# Shaping a minibinder for a bacterial DUF1573 protein

How can a small helical protein grip a surface where exposed hydrocarbon sits among charged side chains and polar backbone? Covering hydrocarbon is generally favorable, but any polar group buried along with it loses its water and needs a new partner. The strands and loops at this site, on a bacterial DUF1573 domain-containing protein, posed that problem.

Target sequence: MKIRLLILLPLCVWLTACSGGDTTAPEVDPSIIKNPHSAAGYDESLPMPRIVFDKQQHDFGRLTANESISYSFRFRNAGNADLVISRCEASCGCTVADYPRHRIKPGEEGYVTITFSSAGKSGQQVQEVTVLSNSQPARTKLRVLAQVGR

Starting binder, 82 residues: DWKEEIEKILEELEKAGNGFFAQQLQLLMEADDDQAILLYETITEQFKKRPLSPEARKLIEELLKLFEKRIKKIEEKKRRKK

This is the structural model for those sequences.
């Protein structure tokens, strides 16, 4: 099929827009040149948010059987682009009490707060929370430990 | 349905050398509803700032349209269930 591509057109008034930046690779595309990431230093040409926690494990120590206790895991965005926490998943026995629901700018800090309940539990407890974000890597695991007495 | 269509486009995006973007868009499938819009906006802004091949740009635009439709349907369902 060799229709006159002109139909596709410049009529592109649509998306023939897929052809709007359609420049062959050998030629220097002005839009490509506008992003000379090799000259501007690393990472600013790639949006790389990066969540980094001060620590990823917390031990509540010994708890009695009817306690509810929280810990806030501090993190920062060590990347060069806005970080968004998209979801937190908690195992049975703990809940994610709070996490930032806004964009976290490069260099900003935040907290993920986890609440552990010892109700109905005994002995050594290990619970995990997985924090999903647009960071690389996208999944970060936090752990809380407790020894639940009588 | 729409998840299967998205997975096919993500696969083609990876073949075109854009695995980072494919991973970012995968997060939209897994996001909590209340965070999905913010993540969509953030990823969209980040894609506009990057040099992309025409093929990769087309695939990314197709994915973003599917997510936008999906978000709108979810918001409509929440209102109608009331």
């Amino acid at each position: 099929m060799k229709i006159r591509l002109l139909i596709l057109l410049p009529l592109c008034v649509w998306l023939t827009a897929c052809s709007g930046g359609d420049t062959t690779a050998p030629e220097v595309d002005p839009s490509i040149i506008k992003n000379p990431h090799s000259a501007a230093g690393y990472d600013e040409s790639l949006p790389m948010p990066r969540i980094v926690f001060d620590k990823q494990q917390h031990d509540f120590g010994r708890l009695t059987a009817n306690e509810s206790i929280s810990y806030s895991f501090r993190f920062r965005n060590a990347g060069n682009a806005d970080l968004v926490i998209s979801r937190c998943e908690a195992s049975c026995g703990c809940t994610v009490a709070d996490y930032p629901r806004h964009r976290i700018k490069p260099g900003e800090e935040g907290y993920v707060t986890i609440t552990f309940s010892s109700a109905g539990k005994s002995g050594q407890q290990v619970q995990e929370v997985t924090v999903l974000s647009n960071s690389q890597p996208a999944r970060t695991k936090l752990r809380v430990l407790a020894q639940v007495g009588r | 349905d729409w998840k299967e269509e998205i997975e096919k486009i993500l696969e083609e995006l990876e073949k075109a050398g854009n695995g980072f973007f494919a991973q970012q868009l995968q997060l939209l499938m897994e996001a909590d509803d209340d965070q999905a819009i913010l993540l969509y906006e953030t990823i969209t802004e980040q894609f506009k700032k990057r040099p992309l091949s025409p093929e990769a740009r087309k695939l990314i635009e197709e994915l973003l349209k599917l997510f936008e439709k999906r978000i709108k349907k979810i918001e409509e369902k929440k209102r109608r269930k009331k």

The binder met the target mainly through its second and third helices and the loops following them. Each candidate was built from the current lead, initially the starting binder, and compared with it. All complexes here were modeled, and all binding outcomes are predictions rather than measurements.

## 1. L27M + K58M

In the L27M + K58M variant, predicted recognition of the target was about equal to that of the current lead. The binder's Leu27, in helix 2, had rested against target Ser133, Asn134 and Ala138. In a shifted pose, the more flexible methionine kept only Ala138. Position 58, in helix 4, made no lasting contact with either side chain. Neither mutation was kept.

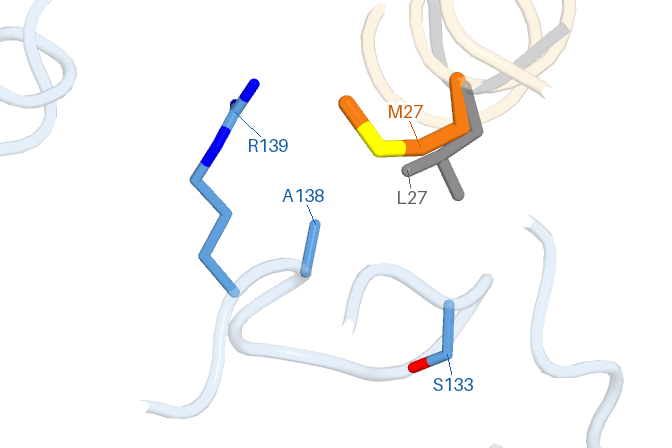
L27M near target Ser133, Ala138 and Arg139, with the old binder overlaid on the new pose; old side chains are gray, new ones orange and target residues blue. Throughout, dashed lines are the polar contacts of just the one model drawn; only those that persist from model to model count as bonds in the text.

## 2. Q35E + L39P

For Q35E + L39P, the computed outcome was strongly negative for binding, and no reliable pose emerged. In binder helix 3, Gln35 had hydrogen-bonded to the backbone of target Ile85, while Leu39 lay against target Val84 and Asn134. Glutamate lacks glutamine's side-chain hydrogen-bond donor, and proline disrupts helices. Either could have been responsible, and both were discarded.

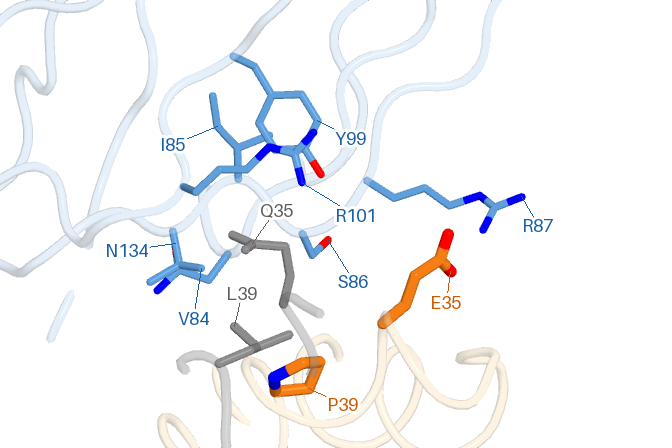
Q35E + L39P overlaid on the earlier pose, near target Val84, Ile85, Ser86 and Asn134.

## 3. E45D + K81Q

E45D + K81Q, when placed in the current lead, left predicted binding about where it was. The pose moved, but the shorter aspartate in helix 3 preserved Glu45's salt bridge to target Arg103, suggesting some latitude in the acid's length. Binder position 81, in helix 4, stayed clear of the target. The current lead stood.

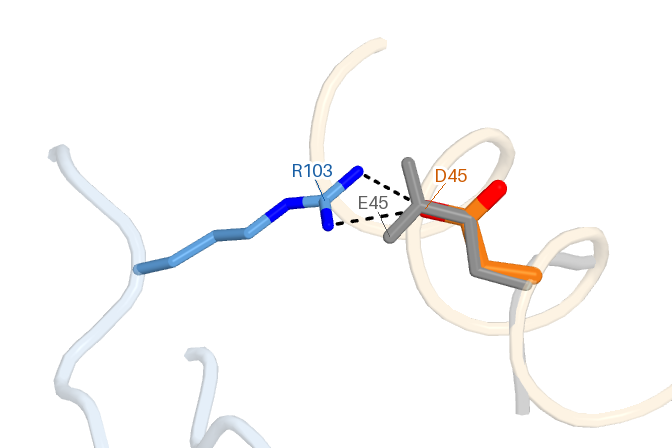
E45D beside target Arg103, with the old binder overlaid on the new pose.

## 4. Q24L + L38Y

The modeled interaction between the target and the Q24L + L38Y variant suffered badly, with no dependable placement of the binder. Its Gln24, in helix 2, had hydrogen-bonded to the backbone of target Asn134, which a leucine side chain cannot do. Its Leu38, in helix 3, had nestled against target Val84, His102 and Arg103, where a rigid ring may have fitted poorly. The pair was rejected without the blame being separable.

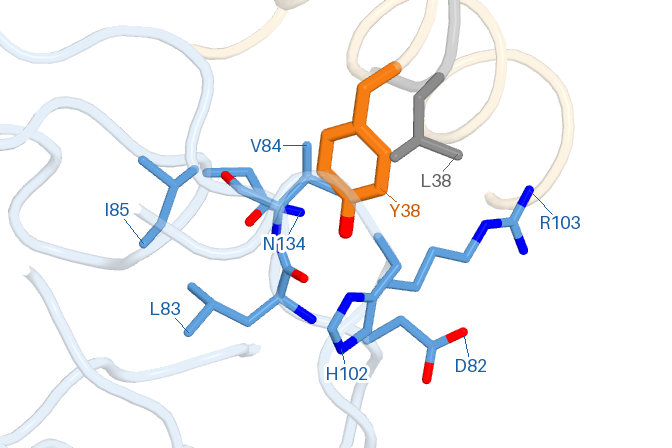
L38Y overlaid on the earlier pose, near target Val84, His102 and Arg103.

## 5. Q35V + R50W

The Q35V + R50W variant was a keeper, predicted to bind the target better. In the loop after binder helix 3, Arg50 had touched only target Leu46, whereas tryptophan spread across Leu46, Pro47 and Met48. A broad ring suits such a nonpolar stretch and plausibly drove the gain, though it was not tested alone.

Binder Val35 kept contact with target Ser86 but gave up glutamine's bond to Ile85 and its packing on Tyr99 and Arg101. The pose also shifted: binder Gln46 gained a hydrogen bond to the backbone of target Pro47, while binder Glu30 lost its salt bridge to target Arg139. This candidate became the current lead.

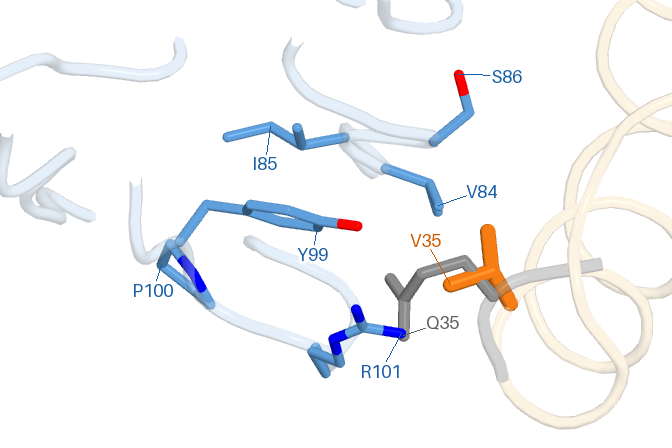
Q35V near target Ile85, Ser86, Tyr99 and Arg101.

## 6. L27Y + L39W

With L27Y + L39W, binding dropped sharply, per the model. Binder Leu27 had packed against target Leu132 and Ser133; tyrosine reached Leu132 and Ala138 and hydrogen-bonded to Arg139. Binder Trp39 extended beyond leucine's partner, target Val84, to Ser86, Ser133 and Asn134. These added contacts did not explain the loss, although the rings may have crowded the interface or covered polar groups. Both leucines stayed.

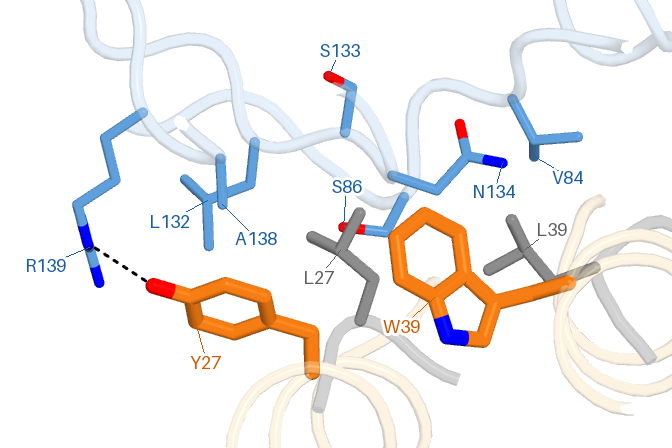
L27Y + L39W among target Val84, Ser86, Leu132, Asn134 and Arg139.

## 7. L38D + T42G

In the L38D + T42G variant, predicted recognition was poorer than in the current lead. Binder Asp38 formed a salt bridge with target Arg103, but lost leucine's contact with His102 and put a charge against nonpolar Val84. One helical turn along, glycine erased binder Thr42's packing on Arg103. The new ion pair apparently could not repay the lost packing or helix stability, and the candidate was set aside.

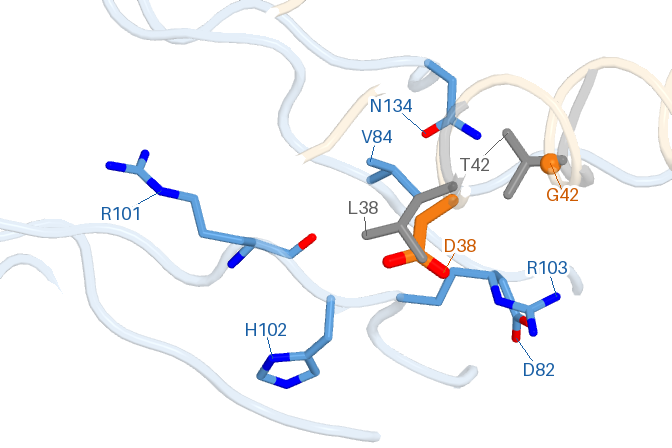
L38D + T42G near target Val84, His102 and Arg103.

## 8. F20L + T42Y

Computed against the current lead, F20L + T42Y was negative for binding. Phe20, in binder helix 2, had spanned target Met48 and Gln136, but leucine reached only Gln136. Binder Tyr42 added target Asp82 to threonine's contact with Arg103. The pose shifted, and binder Glu41 lost its salt bridge to Arg103. Uncovering Met48 was one plausible cost, and neither mutation advanced.

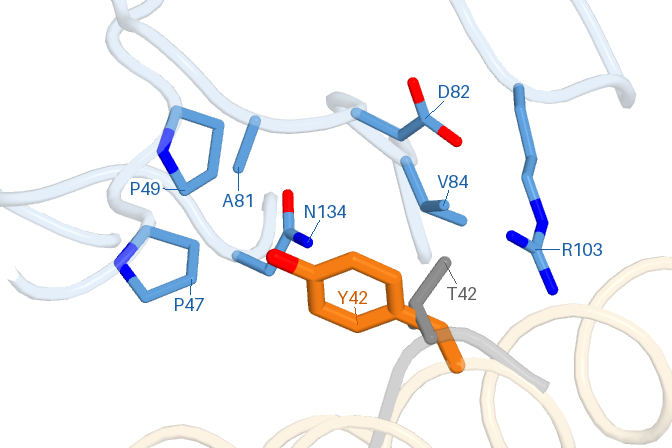
T42Y near target Asp82, Val84 and Arg103.

## 9. D34E + E41W

Placing D34E + E41W in helix 3 of the current lead left predicted binding essentially unchanged. Binder Glu34 maintained aspartate's salt bridge to target Arg101. Binder Trp41 merely grazed target Arg103, where glutamate had formed an ion pair. That pair therefore seemed dispensable, perhaps because binder Glu45 also served the arginine. Nothing was carried forward.

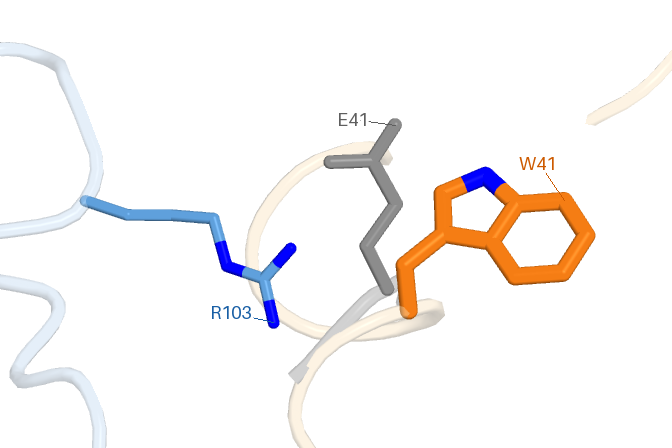
E41W beside target Arg103.

## 10. V35Y + Q46R

The predicted interaction between the target and the V35Y + Q46R variant suffered. Binder Tyr35 reached past valine's partner, target Ser86, to Tyr99 and Arg101. Arg46, in binder helix 3, retained glutamine's packing and backbone hydrogen bond at target Pro47 and also touched Pro49. The broader contacts offered no clear reason for the decline, and the current lead remained.

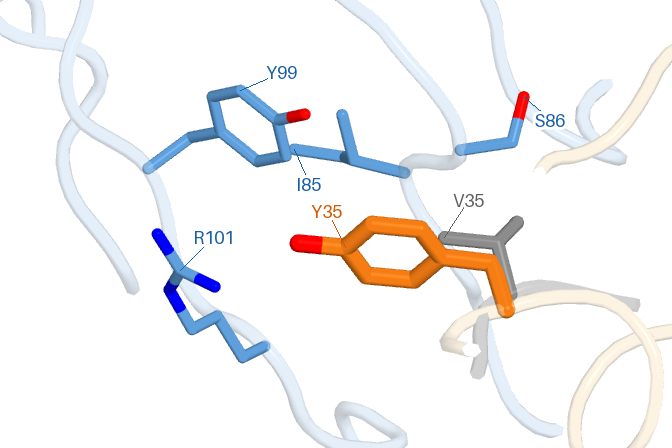
V35Y near target Ser86, Tyr99 and Arg101, with the old binder overlaid on the new pose.

## 11. K49E + P51I

The K49E + P51I variant brought no predicted gain or loss. At the end of binder helix 3, glutamate leaned on target Pro47 as Lys49 had, suggesting that the side chain's hydrocarbon stem mattered more than its charge. In the adjoining loop, isoleucine lost Pro51's contact with target Leu46, while binder Trp50 gained a hydrogen bond to Pro47's backbone. The mutations were not retained.

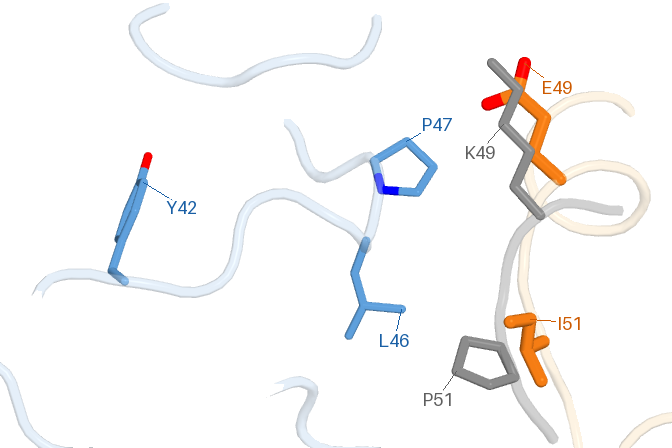
K49E + P51I near target Tyr42, Leu46 and Pro47.

## 12. F20Y + E41G

With F20Y + E41G, binding rose, per the model. Binder Tyr20 preserved phenylalanine's packing on target Met48 and Gln136 and added a hydrogen bond to the backbone of Asn134. Its hydroxyl probably supplied the benefit, finding a polar partner while the ring stayed seated. Binder Gly41 surrendered the salt bridge to target Arg103, which candidate 9 had suggested was expendable. Both mutations entered the current lead.

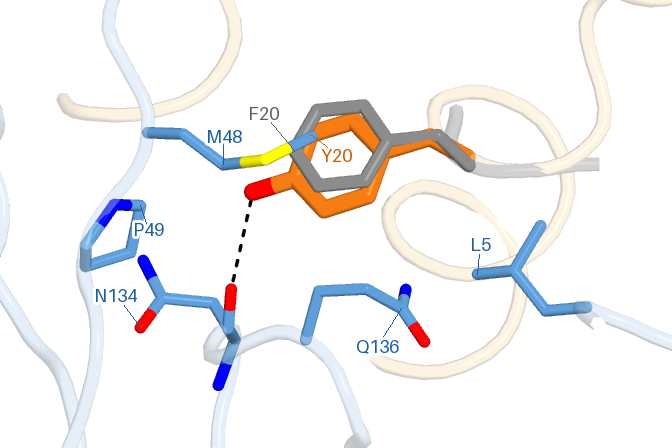
F20Y near target Met48, Asn134 and Gln136.

## 13. Y20W + E45L

In the Y20W + E45L variant, predicted recognition was far poorer than in the current lead. Binder Trp20 kept tyrosine's contacts and added target Pro49, but the pose shifted. Binder Leu45 made no lasting contact, removing both glutamate's unfavorable proximity to target Asp82 and its salt bridge to Arg103. With Glu41 already gone, losing this acid may have been costly, though tryptophan's bulk could also have contributed. Both were discarded.

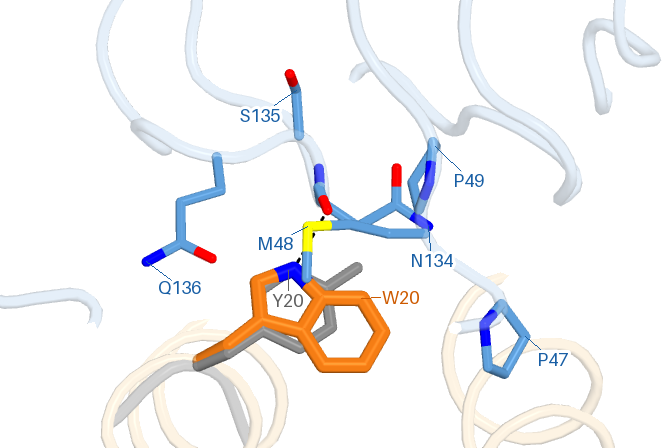
Y20W near target Met48, Pro49, Asn134 and Gln136, with the old binder overlaid on the new pose.

## 14. G19E + L27M

For G19E + L27M, the computed outcome was flat for binding. Position 19, in binder helix 2, had no stable target contact before or after. Binder Met27 added target Ser86 and Ser133 to leucine's contact with Leu132, while binder Gln23 lost touch with target Ala138. As in candidate 1, methionine seemed acceptable without being useful, so the current lead stood.

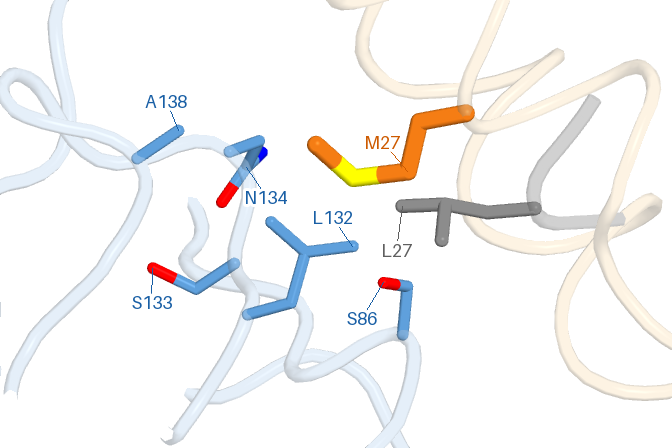
L27M near target Ser86, Leu132 and Ser133.

## 15. Q24T + L38M

Q24T + L38M, when placed in the current lead, left predicted binding roughly level. Binder Thr24 only brushed target Asn134, against which glutamine had packed. Binder Met38 kept leucine's contacts with target Val84, His102 and Arg103 and also reached Arg101, consistent with this spot accepting a flexible nonpolar chain. Neither mutation was adopted.

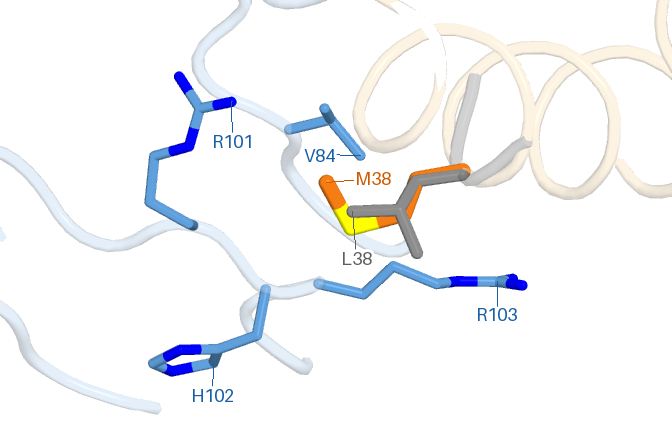
L38M near target Val84, Arg101, His102 and Arg103, with the old binder overlaid on the new pose.

## 16. N18Q + Q24N

The modeled interaction between the target and the N18Q + Q24N variant benefited. Binder loop position 18 remained without lasting target contact, and the shorter Asn24 packed against target Asn134 as glutamine had. Elsewhere, binder Trp50 gained a hydrogen bond to the backbone of target Pro47, while binder Gln46 lost its packing there. That bond had also appeared in neutral candidates, so the contacts left the gain largely unexplained. Both mutations were kept.

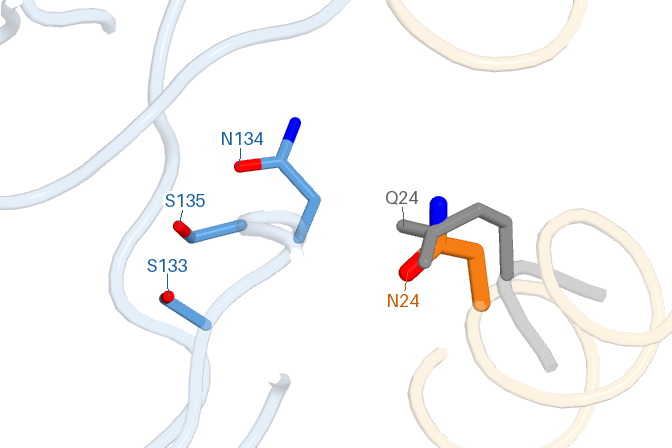
Q24N near target Ser133, Asn134 and Ser135.

## What this target wants from a binder

Candidate 16 was the best overall, combining N18Q + F20Y + Q24N + Q35V + E41G + R50W. It was predicted to bind far better than the starting design, with a confidently modeled interface.

Final binder: DWKEEIEKILEELEKAGQGYFAQNLQLLMEADDDVAILLYGTITEQFKKWPLSPEARKLIEELLKLFEKRIKKIEEKKRRKK

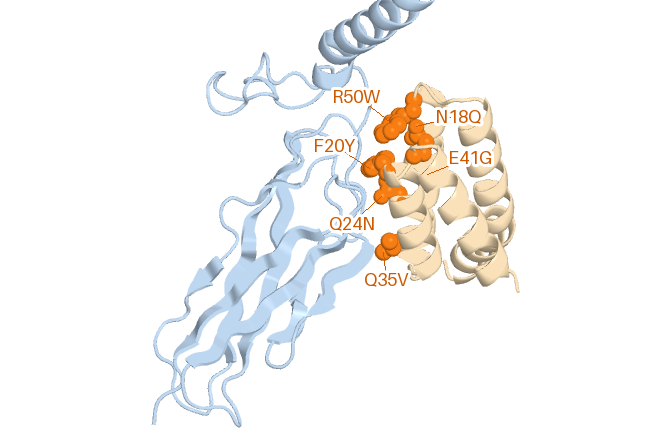
The whole final complex, with the target pale blue, the binder pale orange and side chains that differ from the start as orange spheres.

Because mutations came in pairs, the preferences of single positions are inferences. The predictions favor aromatic binder residues around the target's Leu46–Met48 loop: tryptophan at 50 covering that stretch, and tyrosine at 20 touching Met48 and Gln136. Both also hydrogen-bond to target backbone, as do binder Gln23 and Gln46.

Along the target's strands and neighboring loops, they favor modest aliphatic side chains: binder Leu27 against target Leu132, Val35 against Ser86, and Leu38 and Leu39 against Val84. Methionine appears tolerable at 27 and 38. A small polar residue suits binder position 24, beside target Asn134, and target Arg103 is served by binder Thr42 and an acid at 45, with the acid at 41 dispensable.

The predictions argue against large rings at binder positions 27, 35, 38, 39 and 42, proline within helix 3, an acid at 38, and stripping Arg103 of its acidic partners. Extra contacts alone did not signal better predicted binding, which appeared to depend on matching each side chain's size and polarity to the surface beneath it.